# Fitting a nanobody to the mixed surface of a plasmid antidote protein

The chemical problem at this site is that greasy and polar groups lie side by side. Helices present leucines and aromatic rings next to arginines and hydroxyls, while the adjoining loops add prolines, histidines and exposed backbone. A binder has to cover the hydrophobic parts without leaving the polar ones buried and unpaired.

The target was a plasmid maintenance system antidote protein from Gammaproteobacteria. All structures and binding effects described here were calculated, and none was measured.

Target sequence: MTYQQHQPPHVGALIYRTYIEPFEHVSANKIASALGVAPSTFNRLLNGKSDLSPEMAVKLSAVLGGSAESWLRLQESYDLWQARQQVNTQSLRRMKFDEPSMSQAATA

Starting nanobody: EVQLVESGGGQVETGGSLRLSCQASGSVSSIYLMAWFRQRPGKEREFVATILIEFGFTTYGSSVKGRFTISRDNAKSTVYLQMNSLKPEDTAVYYCYAITDSGNSWGQGTQVTVSS

A model of the two together, with the target as the first chain:
């Protein structure tokens, strides 16, 4: 299995599809209660309307398992994909830090 | 679409070990997460372990943490479940599960029986 170049799912979609959708008796409100957060707060996360905070990542780790770092990396992956679609790097150049700028200007 | 085939189930004594395999085929590059679930006799389906394909990070159900290890071989599109220190309550049908960009997929399951 290899890394995908298309849009990764928001962490909220992965939570829903892993911990809610496969079960008949698990609801978003039940998980929100276990996390100690308002249902509206958790539902915004599940619907992709809010980002995963470090505080929420610690709570998810305690309630659903995994590490808080893993949860945050999912949010980071989503954010980086978004940024790569928006930012044009073809015109950006690697800076050089090993030569004086006077030498660089003399050769231009 | 992704197809999942489990193997490695069987009968083992209490305290023994088994290794389950789940081989994915089809649109395997679209898989974000693979997991193992199980259904014990007369019980609802329960979560066993997950692995996030991009990062390789894992989570475990509380009843199996420390005894079971999920791992992957990306070259073979295969996920494994190493089950150690098996107990009679681990007797179940074990299902492979995958989350993809187009939908979720389930395997047909493999029976694990732990005898006392």

Residues are numbered sequentially along each chain, not by an antibody convention. Each variant carried one edit to the nanobody and was compared with the template, meaning the leading design at that moment.

## The helical face

Changing Thr50 to Met in CDR2 made predicted binding much weaker. The threonine had only grazed the target's Thr18 and Tyr19, and with methionine the model could not place the nanobody reliably. So little contact does not explain the loss, though the longer side chain may have fitted poorly among the neighbours it had in this template.

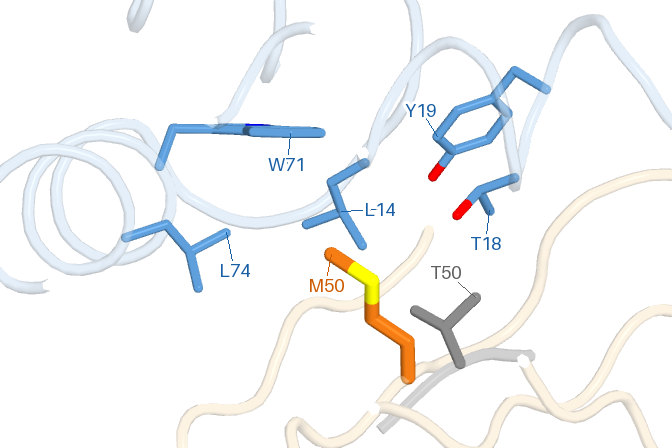
Thr50 to Met near the target's Thr18 and Tyr19, with the old side chain in gray, the new one in orange and target residues in blue. Dashes in these pictures mark polar contacts in a single prediction; some don't hold up in repeat predictions, and the text doesn't count them.

With Tyr97 to Lys in CDR3, the modelled interaction got far weaker. The tyrosine had hydrogen-bonded to the backbone of the target's Arg17 and rested against Pro22, whereas the variant had no dependable binding position. Lysine can donate a hydrogen bond, but it offers proline no flat ring and would probably bring positive charge close to the arginine.

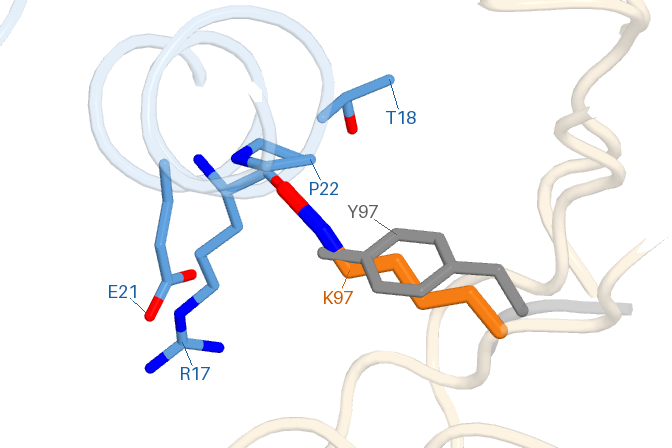
Tyr97 to Lys, with the target's Arg17, Glu21 and Pro22.

Phe57 to Gln in CDR2 left predicted binding about the same. The ring had lain against the target's Ser70 and Arg73. Glutamine no longer contacted Arg73, but it stayed against Ser70 and hydrogen-bonded to it, so a polar contact may have made up for the lost packing. The edit was not kept.

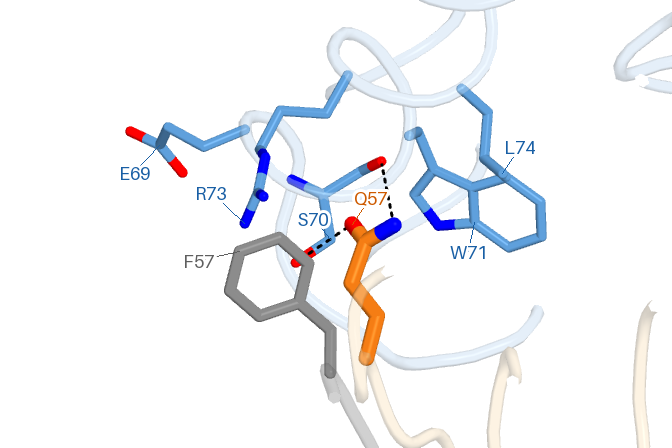
Phe57 to Gln beside the target's Ser70 and Arg73.

Predicted binding was much weaker after Ile99 to Thr in CDR3. Isoleucine had nestled against the target's Leu14, Arg17 and Thr18, and no credible complex emerged with threonine. Both side chains branch at the beta carbon, but threonine is shorter and carries a hydroxyl, which suggests that this spot needs hydrophobic bulk.

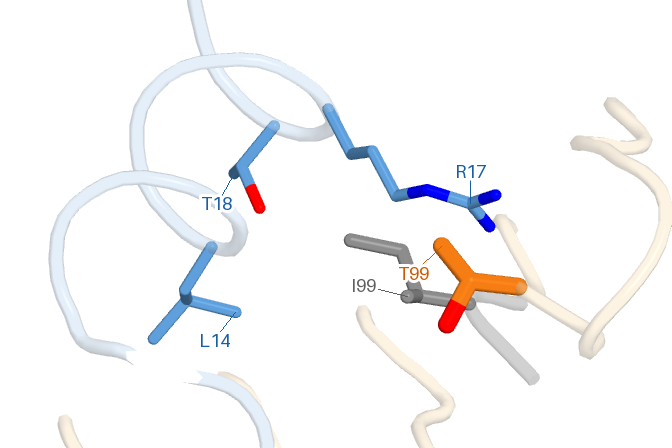
Ile99 to Thr, with the target's Leu14, Arg17 and Thr18.

Leu33 to Arg in CDR1 also made the modelled interaction much weaker. The leucine had only brushed the target's Thr18, and the arginine variant could not be docked with confidence. A long, charged side chain was probably hard to accommodate here, even though the original residue contributed little direct contact.

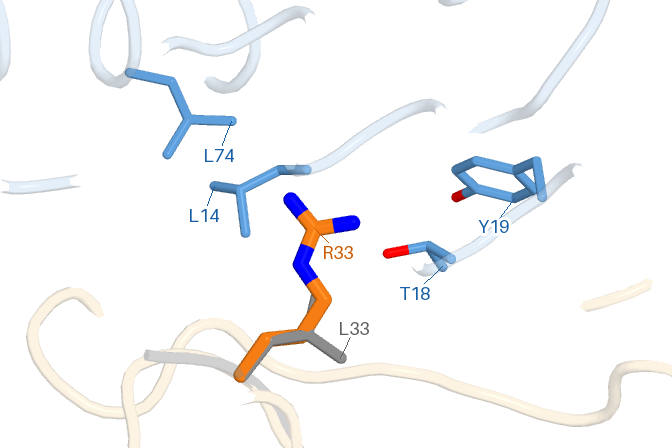
Leu33 to Arg, laid onto the earlier design's pose, near the target's Leu14, Thr18 and Tyr19.

For Tyr97 to Ala, predicted binding was far weaker, and the nanobody's placement was again uncertain. A methyl group can neither hydrogen-bond to the target's Arg17 backbone nor cover Pro22 as a ring does. Since alanine adds no charge, the simplest reading of both Tyr97 variants is that the loss of tyrosine itself was costly. The starting design remained the template.

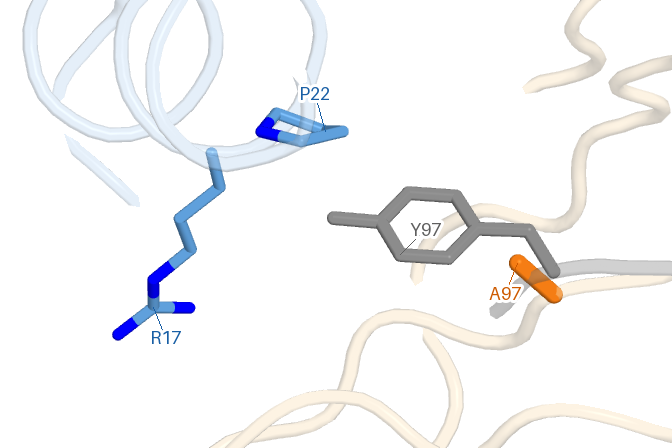
Tyr97 to Ala, with the target's Arg17 and Pro22.

## The N-terminal loop and the surface around Leu14

Ser29 to Asp in CDR1 made no real difference to the modelled interaction. Serine had made glancing contact with the target's His6, and aspartate had no consistent partner at all. The position appeared too peripheral for the new charge to matter, and serine stayed.

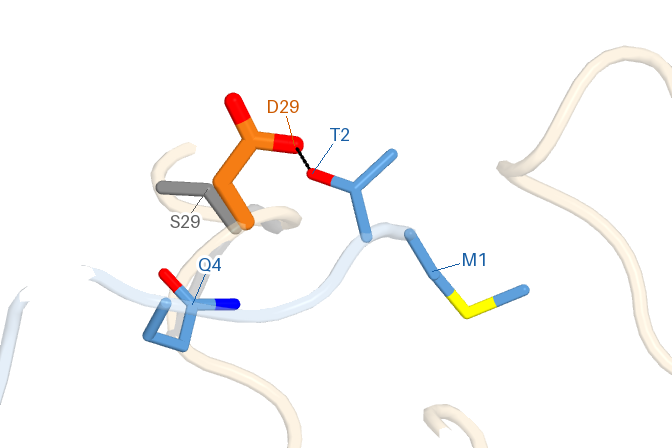
Ser29 to Asp near the target's Met1, Thr2 and Gln4.

Predicted binding was stronger with Leu52 to Tyr in CDR2. Leucine had contacted the target's Leu74, while tyrosine reached both Leu74 and Leu14. The larger ring seems to have bridged hydrophobic surface from two helices, and its hydroxyl showed no hydrogen bond to the target. This variant became the template.

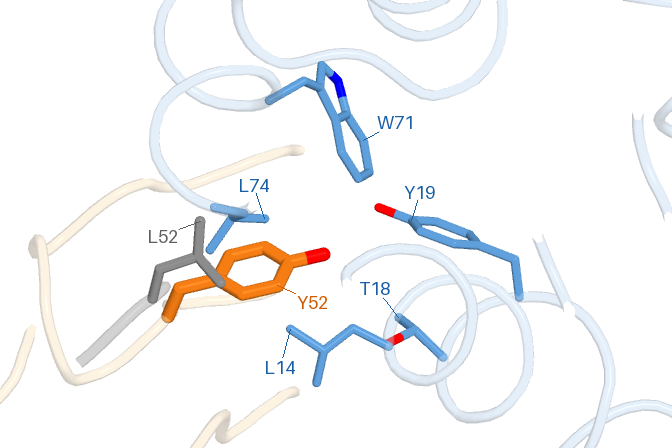
Leu52 to Tyr, with the target's Leu14 and Leu74.

After Thr100 to Trp in CDR3, predicted binding was essentially unchanged. Both residues hydrogen-bonded to the target's Arg17 through their own backbone, and the indole added no contact. A main-chain bond can survive a large change of side chain, which probably explains the indifference. Threonine was retained.

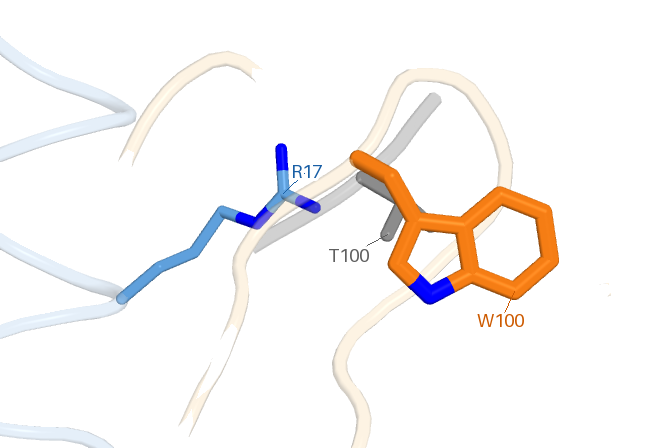
Thr100 to Trp beside the target's Arg17.

Ile99 to Thr, now made in the Tyr52 template, again left the modelled interaction far weaker. Isoleucine's fit against the target's Leu14, Arg17 and Thr18 gave way to a complex with no trustworthy arrangement. Evidently the extra coverage of Leu14 by Tyr52 could not substitute for it.

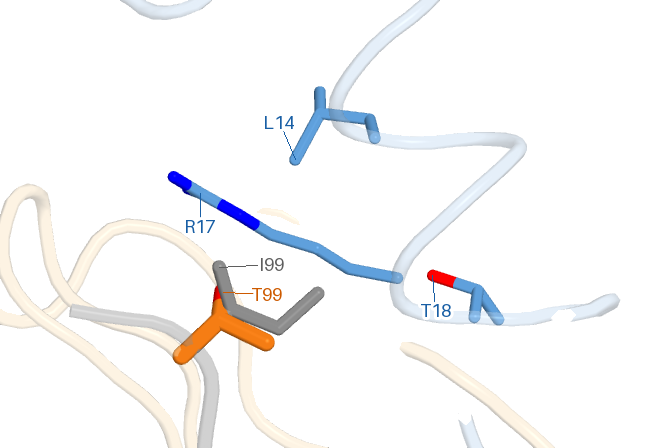
Ile99 to Thr in the Tyr52 template, with the target's Leu14, Arg17 and Thr18.

The modelled interaction got stronger with Tyr32 to Phe in CDR1. Tyrosine had hydrogen-bonded to the backbone of the target's Gln7 and leaned on Pro9. Phenylalanine gave up that bond but lay along His6, Gln7, Pro8 and Pro9, and the nanobody's Asp101 recovered a hydrogen bond to His6 seen in the starting design. Removing the hydroxyl may have let the ring settle more fully against this proline-rich loop. The edit was carried forward with Tyr52.

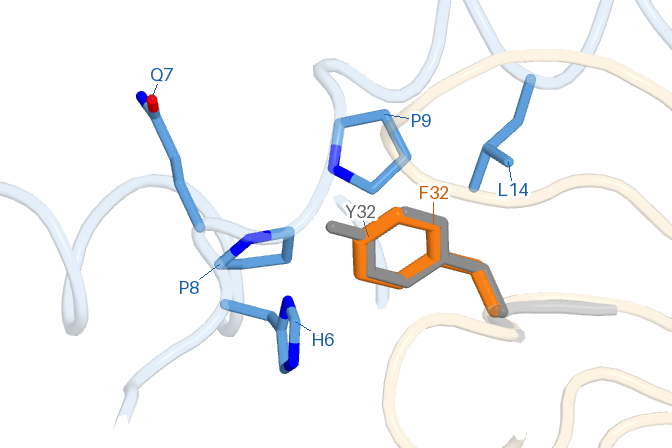
Tyr32 to Phe along the target's His6, Gln7, Pro8 and Pro9.

## Around Arg17, Thr18 and Glu21

Asn104 to Arg in CDR3 gave weaker predicted binding. Asparagine had hydrogen-bonded to both Arg17 and Glu21 of the target. Arginine lay against Glu21 and formed a salt bridge with it, but lost the link to Arg17. A neutral amide can both donate and accept hydrogen bonds, so it likely suited these oppositely charged neighbours better than a cation did.

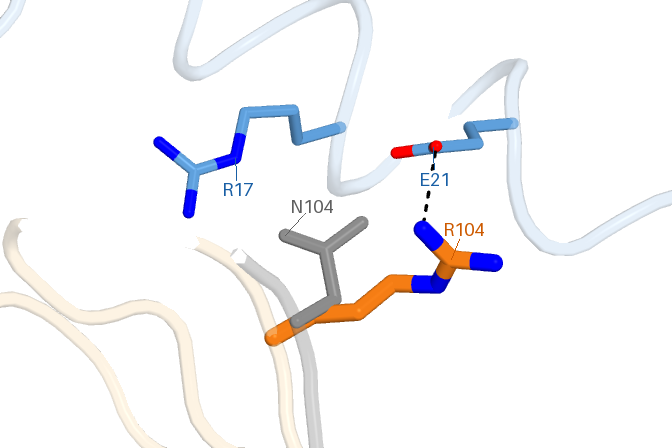
Asn104 to Arg, with the target's Arg17 and Glu21.

Thr50 to Met, made in the template carrying Phe32 and Tyr52, produced stronger predicted binding. Where threonine had merely skimmed the target's Thr18 and Tyr19, methionine sat firmly against Thr18, plausibly filling spare room with its flexible chain. The same edit had been very costly in the starting design, so its effect depended on context. Nearby Tyr52 may have reshaped the space, but no variant separated its influence from that of Phe32. Met50 joined the template.

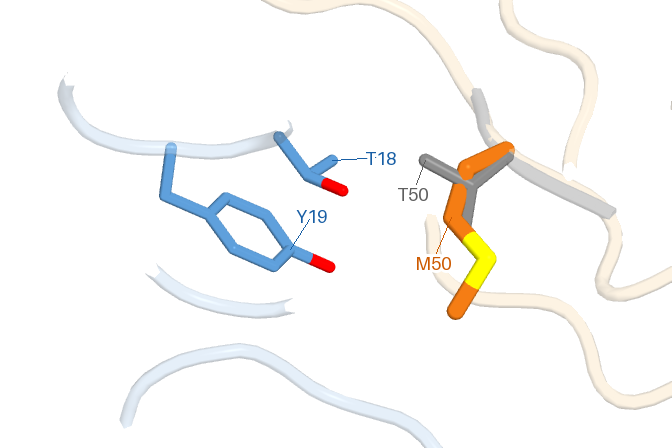
Thr50 to Met in the template with Phe32 and Tyr52, beside the target's Thr18 and Tyr19.

With Gly103 to Tyr in CDR3, the modelled interaction stayed about level. The residue's backbone hydrogen bond to the target's Arg17 persisted, and the ring found no partner. Elsewhere, the nanobody's Ser30 and Asp101 picked up packing against His6, without a clear benefit. As at position 100, the main chain seemed to do the work, and the edit was not adopted.

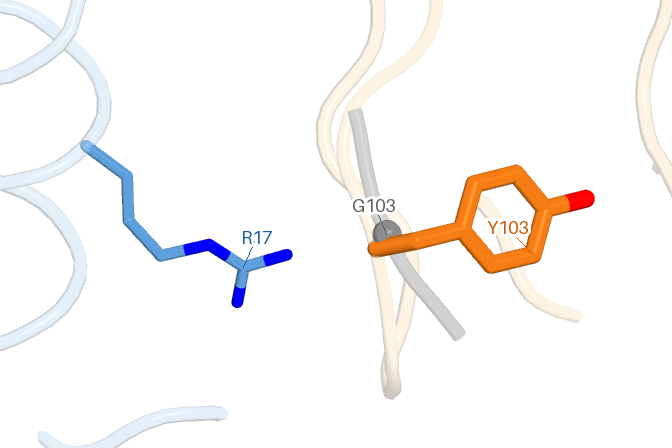
Gly103 to Tyr beside the target's Arg17.

## The surface around Ser70 and Trp71

Phe57 to Ile made predicted binding much weaker. In this template the ring lay against the target's Gly66, Ser70, Trp71 and Leu74, a broader footprint than it had at the start. With isoleucine, the model found no convincing way to seat the nanobody. A shorter, beta-branched side chain presumably could not cover the same surface.

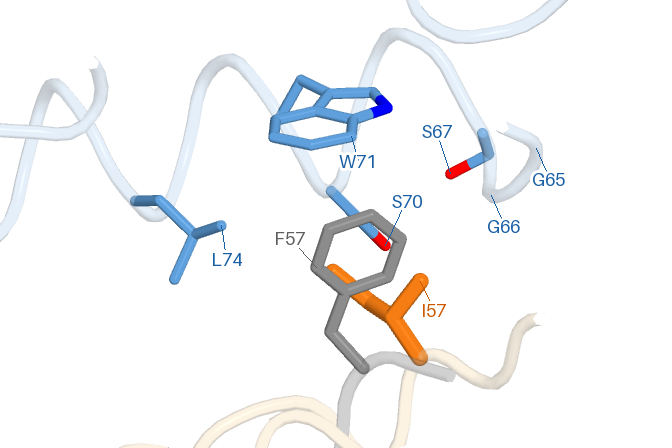
Phe57 to Ile, with the target's Gly66, Ser70, Trp71 and Leu74.

The modelled interaction was also far weaker with Phe57 to Leu. Of the ring's partners, leucine kept only Ser70. Hydrogen bonds from the nanobody's Arg45 to the target's Pro22 backbone and from its Thr59 to Tyr19 disappeared too, hinting at a wider shift. Hydrophobicity alone was apparently not enough. Glutamine had been tolerated, but it supplied a hydrogen bond and was tried when the ring sat differently. Phenylalanine stayed.

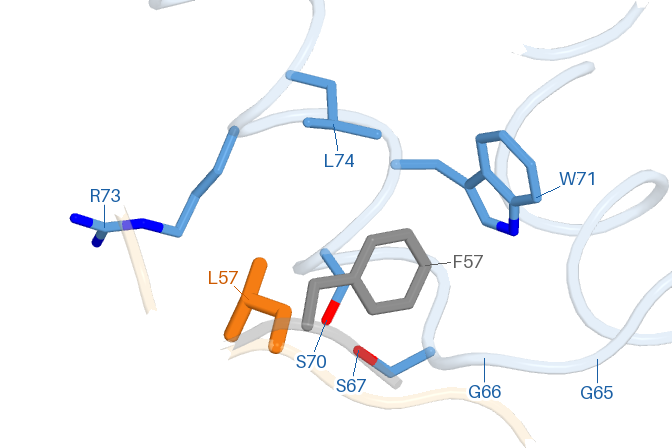
Phe57 to Leu, with the target's Gly66, Ser70, Trp71 and Leu74.

## What this target wants from a binder

The best design combined Tyr32 to Phe, Thr50 to Met and Leu52 to Tyr. Its predicted binding was much stronger than that of the starting nanobody, and its interface was modelled with confidence.

Final nanobody: EVQLVESGGGQVETGGSLRLSCQASGSVSSIFLMAWFRQRPGKEREFVAMIYIEFGFTTYGSSVKGRFTISRDNAKSTVYLQMNSLKPEDTAVYYCYAITDSGNSWGQGTQVTVSS

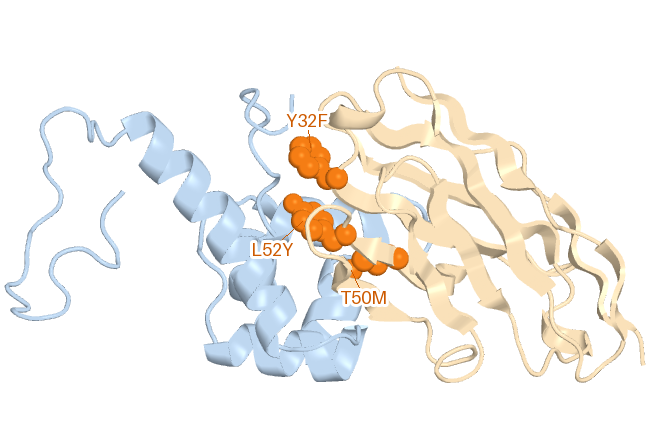
The whole final complex, with the target in pale blue, the nanobody in pale orange and the side chains that differ from the start as orange spheres.

The predictions favored well-fitted hydrophobic side chains on the binder: Phe32 along the target's His6 to Pro9 loop, Tyr52 across Leu14 and Leu74, Ile99 against Leu14 and Arg17, and Phe57 beside Trp71. Met50 against Thr18 was favored only with Phe32 and Tyr52 present. The binder's Phe37 and Trp106 covered Pro22, and its Phe55 met Arg73 and Leu74, although these positions were never varied.

The polar centre was the target's Arg17. There the predictions favored Tyr97 bonding to its backbone and a neutral Asn104 linking it to Glu21. Binder positions 100 and 103 held Arg17 through their main chain and gained nothing from large rings, just as peripheral position 29 gained nothing from a negative charge.

The models argued against shortening Ile99 to a polar residue, removing the Tyr97 ring, replacing Phe57 with a branched aliphatic residue, and placing positive charge at 33, 97 or 104. Overall, they favored close packing that preserved the hydrogen bonds around Arg17.